Student: The target is an anti-sigma factor antagonist from Mizugakiibacter, or possibly one domain of it.

Its sequence is MALDIQTAADAQGRCRIVLRGMLDAGTSPRLDQELERVLRDGAPRALVFDLAGLEYVSSAGLRVLFKARRAMQQHGAPLLMVGPQPQVRKVFEIVRATPLDEIFASTEELDRYLDTIQRRMLDAGDEDD

The starting minibinder is SMKERIEEFVQLMVQLINDAAGEVDEEENREIMDELFEEMFEDFAIGNGITPEDAEEFKRELKKKGKRNPLFQEHVDRWIEIIDEFMQ

Here is the predicted structure of the unmutated complex.
């Protein structure tokens, strides 16, 4: 089963990566390369993994997801997830790598959260200026 | 409790090792699992604020599971080193 990766950035500097299919040892290098490209010039203001279409994640796949999380944490920006299968969600909940309020069931929940983050950036406005 | 969270974490690693068997060669799989453990442990440790006593409980749980699972046992020494390096 192949992996489909679709990446989009928005005007506010947020990056969304949509994954469909299987994230395993055979396909994870493609995601690793995409993350390298996304992070080349510094982290986006938020990185969103849309995992609703991700049917399977192996340990090799999880390694890449955690690598992305660490990179975003080092840049002080959130990594957010939409629709992870229960097994993936549980992994991140167990390690407490992502607070539960950064895993979303739907795009609508995610959009509300992103609006909140955008307001916090404006309120804290001098951190990146 | 922290003991329960540690047990849950280690049981997750048992499941991940079992699910990974046969996907790639043995050396590559070992590297993947060791790197994954390091990332997950560091996130766990930071997110939960683990103490040196918690780290000792973690190592005890690793040893306990290793005695019952030969594939897991292959990782125990390296993962204890990872814990020790992080806690210094």
């Amino acid at each position: 089963m192949a992996l489909d990766i679709q990446t989009a950035a928005d005007a506010q500097g947020r990056c969304r990566i949509v994954l469909r299919g299987m994230l395993d040892a055979g396909t994870s290098p493609r995601l690793d390369q995409e993350l390298e490209r996304v992070l080349r010039d510094g982290a986006p203001r938020a990185l969103v993994f849309d995992l609703a279409g991700l049917e399977y994640v192996s340990s090799a796949g999880l390694r890449v997801l955690f690598k992305a999380r660490r990179a975003m944490q080092q840049h002080g920006a959130p990594l957010l997830m939409v629709g992870p299968q229960p097994q993936v969600r549980k992994v991140f909940e167990i390690v407490r790598a992502t607070p539960l309020d950064e895993i979303f069931a739907s795009t609508e929940e995610l959009d509300r959260y992103l609006d909140t983050i955008q307001r916090r950036m404006l309120d804290a406005g001098d951190e990146d200026d | 409790s922290m003991k329960e969270r540690i047990e849950e974490f280690v049981q997750l690693m048992v499941q991940l090792i079992n699910d990974a068997a046969g996907e790639v060669d043995e050396e590559e799989n070992r590297e993947i699992m060791d790197e994954l453990f390091e990332e997950m442990f560091e996130d766990f440790a930071i997110g939960n604020g683990i103490t040196p006593e918690d780290a000792e409980e973690f190592k005890r749980e690793l040893k306990k599971k290793g005695k019952r699972n030969p594939l897991f046992q292959e990782h125990v020494d390296r993962w204890i080193e990872i814990i020790d390096e992080f806690m210094q």

What is the site like?

Tutor: One target helix presents S59, L62, R63, F66, R69 and R70, and another presents K90, V91, I94 and V95, with loop residues such as A25 and R96 nearby. Two binder helices lie against this mix of hydrophobic and positively charged side chains. All structures and outcomes here are model predictions, so experiments might disagree.

Student: Which way do the binder mutations F9L and F44M together shift affinity?

Tutor: Downward; affinity likely drops. In the first helix, F9 touches the target's I94 and V95, whereas leucine reaches only I94. In the second, M44 keeps the phenylalanine's contact with V95 and adds a backbone hydrogen bond, but binder L12 loses I94. Thinner hydrophobic packing may be responsible, though neither mutation can be singled out. The start remains the baseline.

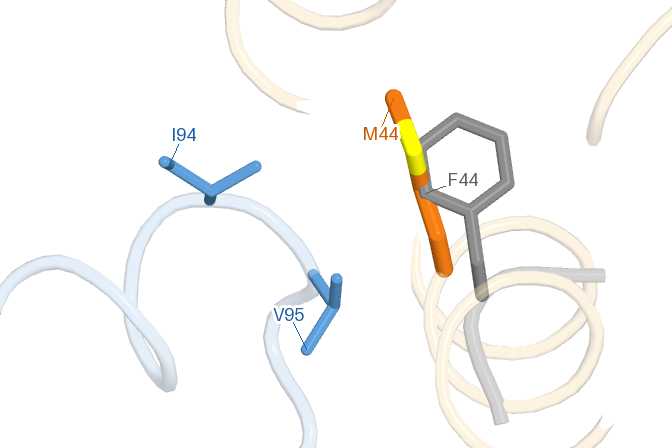
F44M beside target I94 and V95, with the old side chain gray, the new one orange and target residues blue. Here and below, any dashes link polar atoms that lie close in one sampled model; the text follows the consensus of the predictions, so the two can differ.

Student: Does D43F raise, lower or preserve binding?

Tutor: It raises predicted binding. D43, in the second helix, forms a salt bridge with target R69. Phenylalanine gives that up but rests against F66, R69, R70 and Q73. Arginine has a hydrocarbon stalk beneath its charge, and covering those stalks and F66 is probably worth more than an exposed ion pair. D43F enters the baseline.

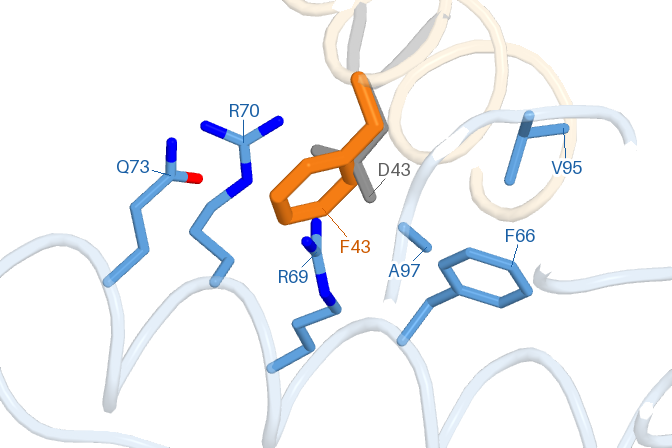
D43F among target F66, R69, R70, Q73, V95 and A97.

Student: Would F9M with L36F disrupt binding?

Tutor: Yes, predicted binding falls sharply. M9 still touches target I94 and V95. In the second helix, L36 meets S59, L62, R63 and F66, and its replacement loses S59. Binder L16 and I32 also lose contacts on that target helix. The larger ring may unsettle the fit, but M9 could contribute too. Neither is kept.

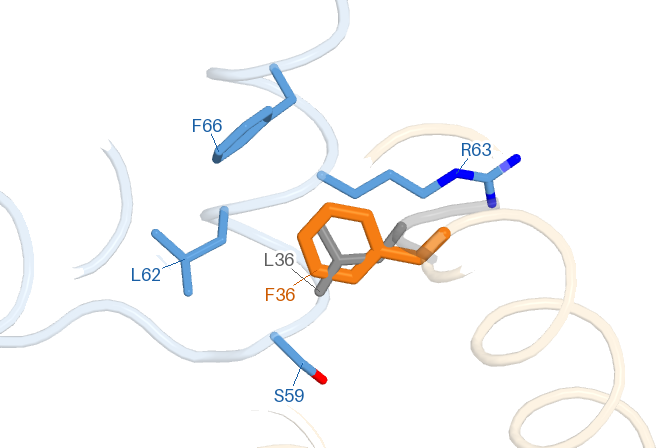
L36F with target S59, L62, R63 and F66.

Student: Where does affinity go with M40L and N48W?

Tutor: Upward; it likely rises. M40 lies against target F66 and V95, and branched leucine adds V91. Farther along the second helix, N48 only grazes R96, while tryptophan leans on it and hydrogen-bonds to the I94 backbone. Binder E8 also gains a salt bridge with K90. Either mutation could supply the improvement, and both join the baseline.

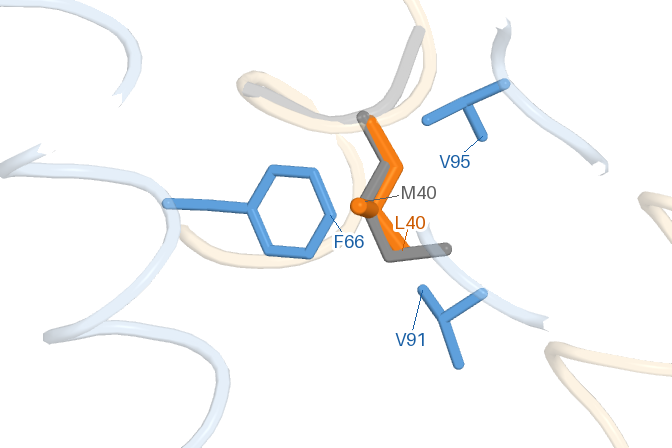
M40L against target F66, V91 and V95.

Student: Is binding raised, lowered or preserved by E42H?

Tutor: It is predicted to be preserved. Binder E42 pairs with the charge of target R70; histidine instead rests against R70 and hydrogen-bonds to Q73. The exchange appears roughly even, so the baseline keeps E42.

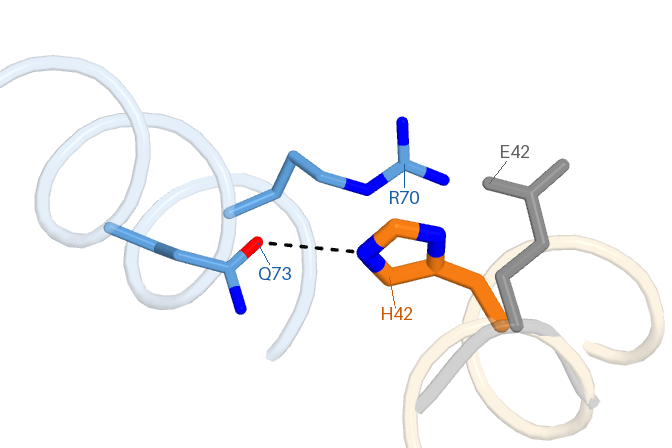
E42H near target R70 and Q73.

Student: Would I32W disrupt binding?

Tutor: Yes, binding is expected to weaken. Both side chains at this second-helix position touch target A60 and R63, so the extra bulk finds no new partner. Meanwhile binder L16 loses its backbone hydrogen bond with S59, and E23 loses its bond to the A25 backbone. Tryptophan may nudge this end of the interface out of place. I32 stays.

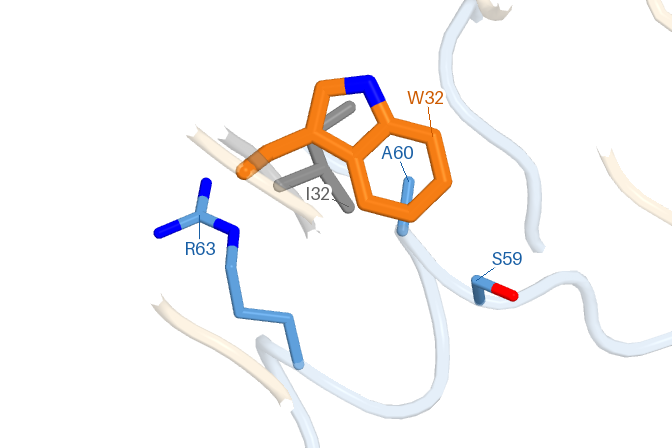
I32W beside target S59, A60 and R63.

Student: In which direction do F9Y and L16I move affinity?

Tutor: Downward, by prediction. Tyrosine keeps target V95 but loses I94, and binder E8 parts from K90. Also in the first helix, I16 keeps L62 and touches S59, without leucine's backbone hydrogen bond. A hydroxyl may suit the hydrophobic patch poorly, and isoleucine is less comfortable in helices than leucine, but these effects cannot be separated. The baseline is unchanged.

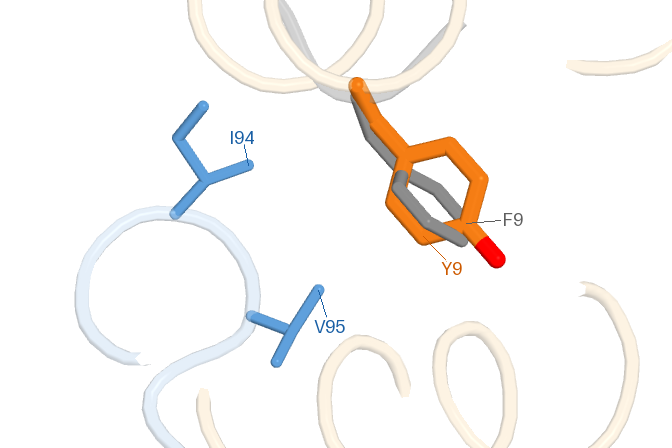
F9Y beside target I94 and V95.

Student: Do A20D and E39I raise, lower or preserve binding?

Tutor: They raise it in the model. A20, in the first helix, scarcely reaches target S59, whereas aspartate hydrogen-bonds to both its side chain and its backbone, although binder L16 loses its own bond there. In the second helix, I39 trades glutamate's salt bridge with R70 for packing against F66, K67 and R70. Both the polar anchor and the hydrophobic cover could help, and both are carried forward.

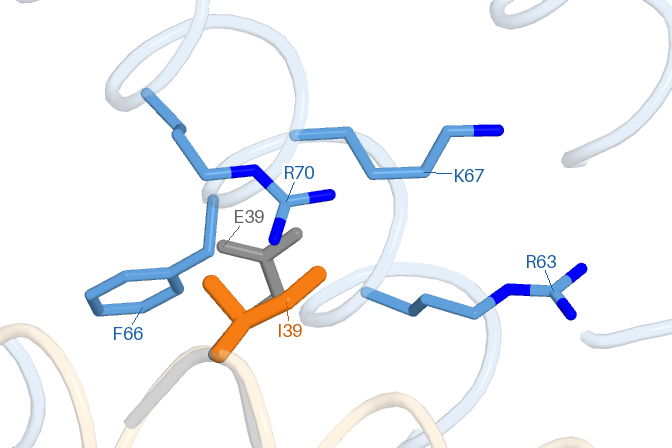
E39I among target R63, F66, K67 and R70.

Student: Would F43D with W48R disrupt binding?

Tutor: Yes, the predicted loss is large. Aspartate forms salt bridges with target R69 and R70 but gives up the ring's packing on F66 and V95. R48 hydrogen-bonds to the E93 and I94 backbones, yet puts a positive charge next to R96. The earlier gain from D43F suggests that losing the ring matters, and repulsion may add to the cost. Both are discarded.

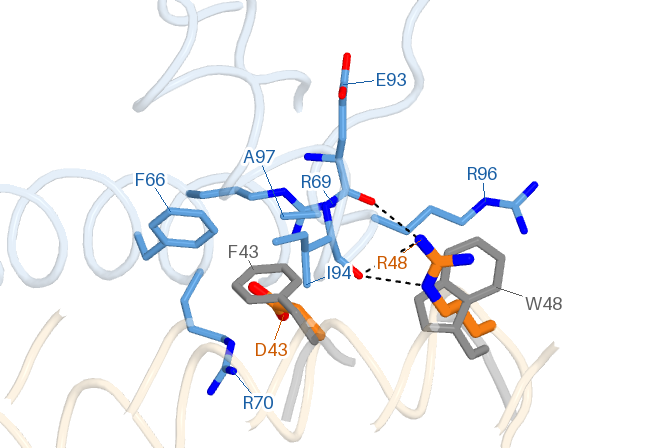
F43D and W48R with target F66, R69, R70, E93, I94, R96 and A97.

Student: Which way do E23D and V24Y shift affinity?

Tutor: Neither way; it is likely unchanged. In the binder's loop, E23 touches target A25 and hydrogen-bonds to its backbone, but sits near the similarly charged D24. The shorter aspartate has no lasting contact. Tyrosine takes over both interactions with A25, which valine only brushes. One neighbor seems to stand in for the other, and the baseline holds.

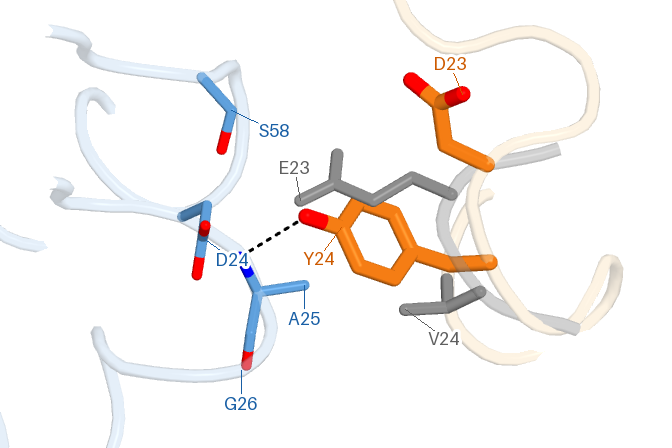
E23D and V24Y near target D24, A25, G26 and S58.

Student: Do E8Q and L36N strengthen, weaken or preserve binding?

Tutor: They weaken predicted binding. In the first helix, Q8 keeps the contact with target I94 but loses the K90 salt bridge. N36 hydrogen-bonds to the S59 and R63 backbones while giving up leucine's packing on S59 and L62. A polar amide may be a poor exchange beside L62, though this step alone cannot divide the blame. Neither is adopted.

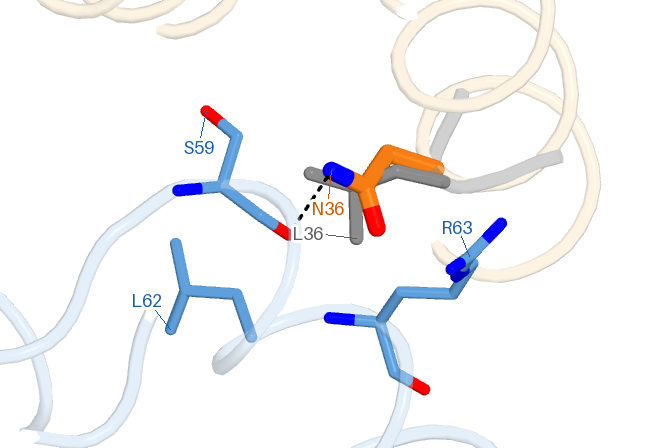
L36N with target S59, L62 and R63.

Student: Would L40H with E42D disrupt binding?

Tutor: Yes, the prediction is far worse, and no reliable bound arrangement emerges, so the new contacts are unknown. L40 sits among target F66, V91 and V95, where polar histidine is plausibly unwelcome. Aspartate shortens the side chain that pairs with R70. Since position 42 tolerates histidine without that salt bridge, L40H is the likelier cause. The baseline stands.

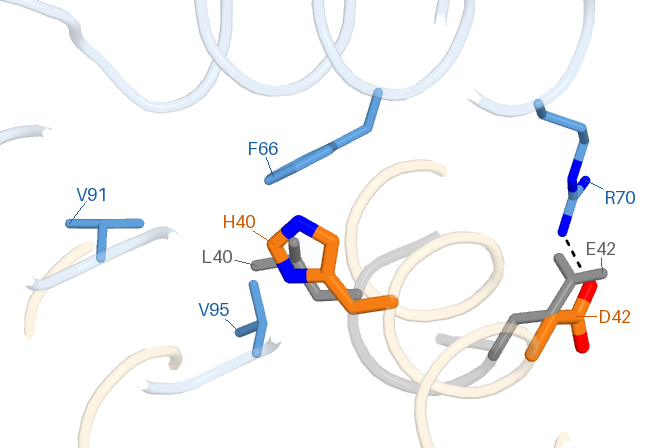
L40H and E42D with target F66, R70, V91 and V95.

Student: Where do M33L and W48Y take affinity?

Tutor: It likely stays about level. Either residue at second-helix position 33 only skims target S59. Tyrosine rests on R96 as tryptophan does, but lacks the hydrogen bond to the I94 backbone, and binder F9 loses I94. That bond seems dispensable when an aromatic ring still covers R96. The baseline keeps M33 and W48.

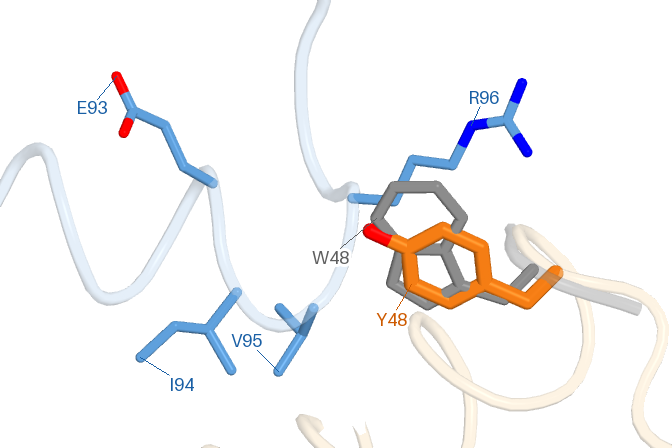
W48Y near target E93, I94, V95 and R96.

Student: Does E8A raise, lower or preserve binding?

Tutor: It preserves predicted binding. Alanine still touches target I94 but cannot pair with K90, so that salt bridge appears to add little. This also points toward L36N as the main cost in the step with E8Q. With no clear gain, E8 stays.

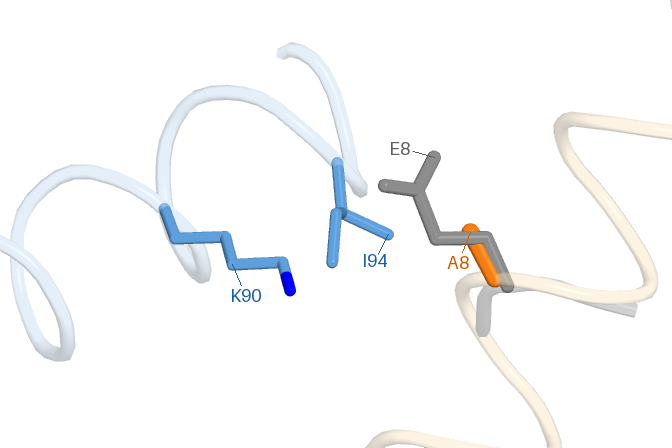
E8A beside target K90 and I94.

Student: Would M33L alone disrupt binding?

Tutor: No, binding looks undisturbed in the model. Like methionine, leucine makes only glancing contact with target S59, so the swap has little to act on. The baseline is unchanged.

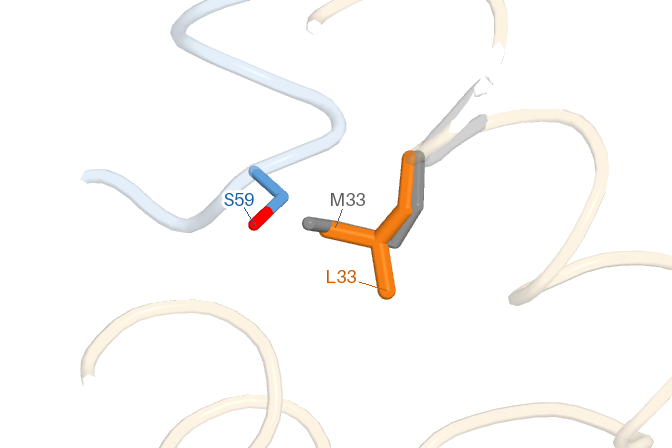
M33L near target S59.

Student: Which way do L36F and F44W shift affinity?

Tutor: Downward; it likely drops. F36 keeps leucine's contacts with target S59, L62 and R63 and adds F66. W44 keeps the packing and backbone hydrogen bond with V95. However, binder E8 loses K90, F9 loses I94, and L16 moves from L62 to S59. The added bulk may displace the first helix. Both steps containing L36F fare poorly, though neither isolates it. These mutations are dropped.

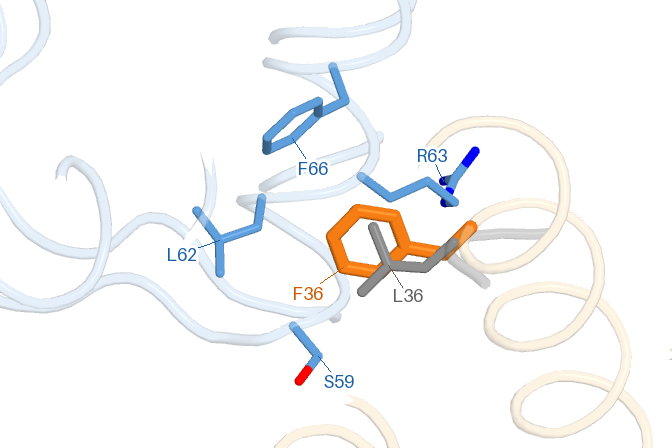
L36F against target S59, L62, R63 and F66.

Student: Which design is best overall?

Tutor: The one carrying A20D, E39I, M40L, D43F and N48W. It is predicted to bind far better than the start, and its interface is modelled with confidence.

Its sequence is SMKERIEEFVQLMVQLINDDAGEVDEEENREIMDELFEILFEFFAIGWGITPEDAEEFKRELKKKGKRNPLFQEHVDRWIEIIDEFMQ

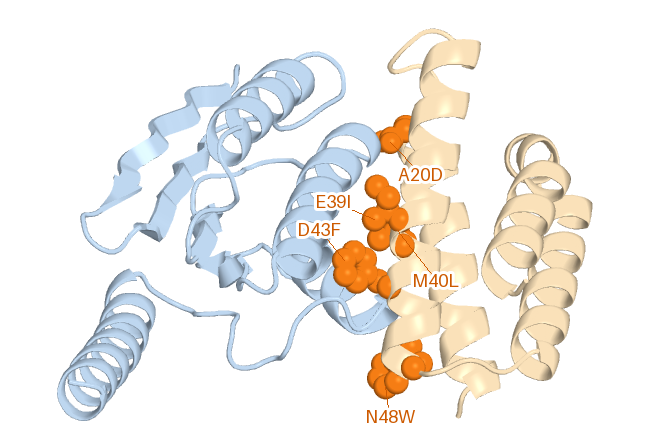
The final complex, with the target pale blue, the binder pale orange and side chains that differ from the start as orange spheres.

Student: What does this target want from a binder?

Tutor: The predictions favor well-fitted hydrophobic cover over target L62, F66, V91, I94 and V95. Binder F9, L12, L16, L36, L40 and F44 provide it, while I39 and F43 extend it from F66 onto the neighboring lysine and arginines. The clearest single lesson is phenylalanine over aspartate at 43. The favored designs also place an aromatic ring at 48 against target R96 and an aspartate at 20 to hydrogen-bond with S59, although those gains come from paired mutations.

The salt bridges from binder positions 8 and 42 look optional, and position 33 and the loop at 23 and 24 allow some variation. The predictions argue against tryptophan at 32 and, less certainly, against replacing F9, putting bulky or polar residues at 36, histidine at 40, or a positive charge at 48. Despite the target's many arginines, a fitted nonpolar side chain can be favored over a complementary charge.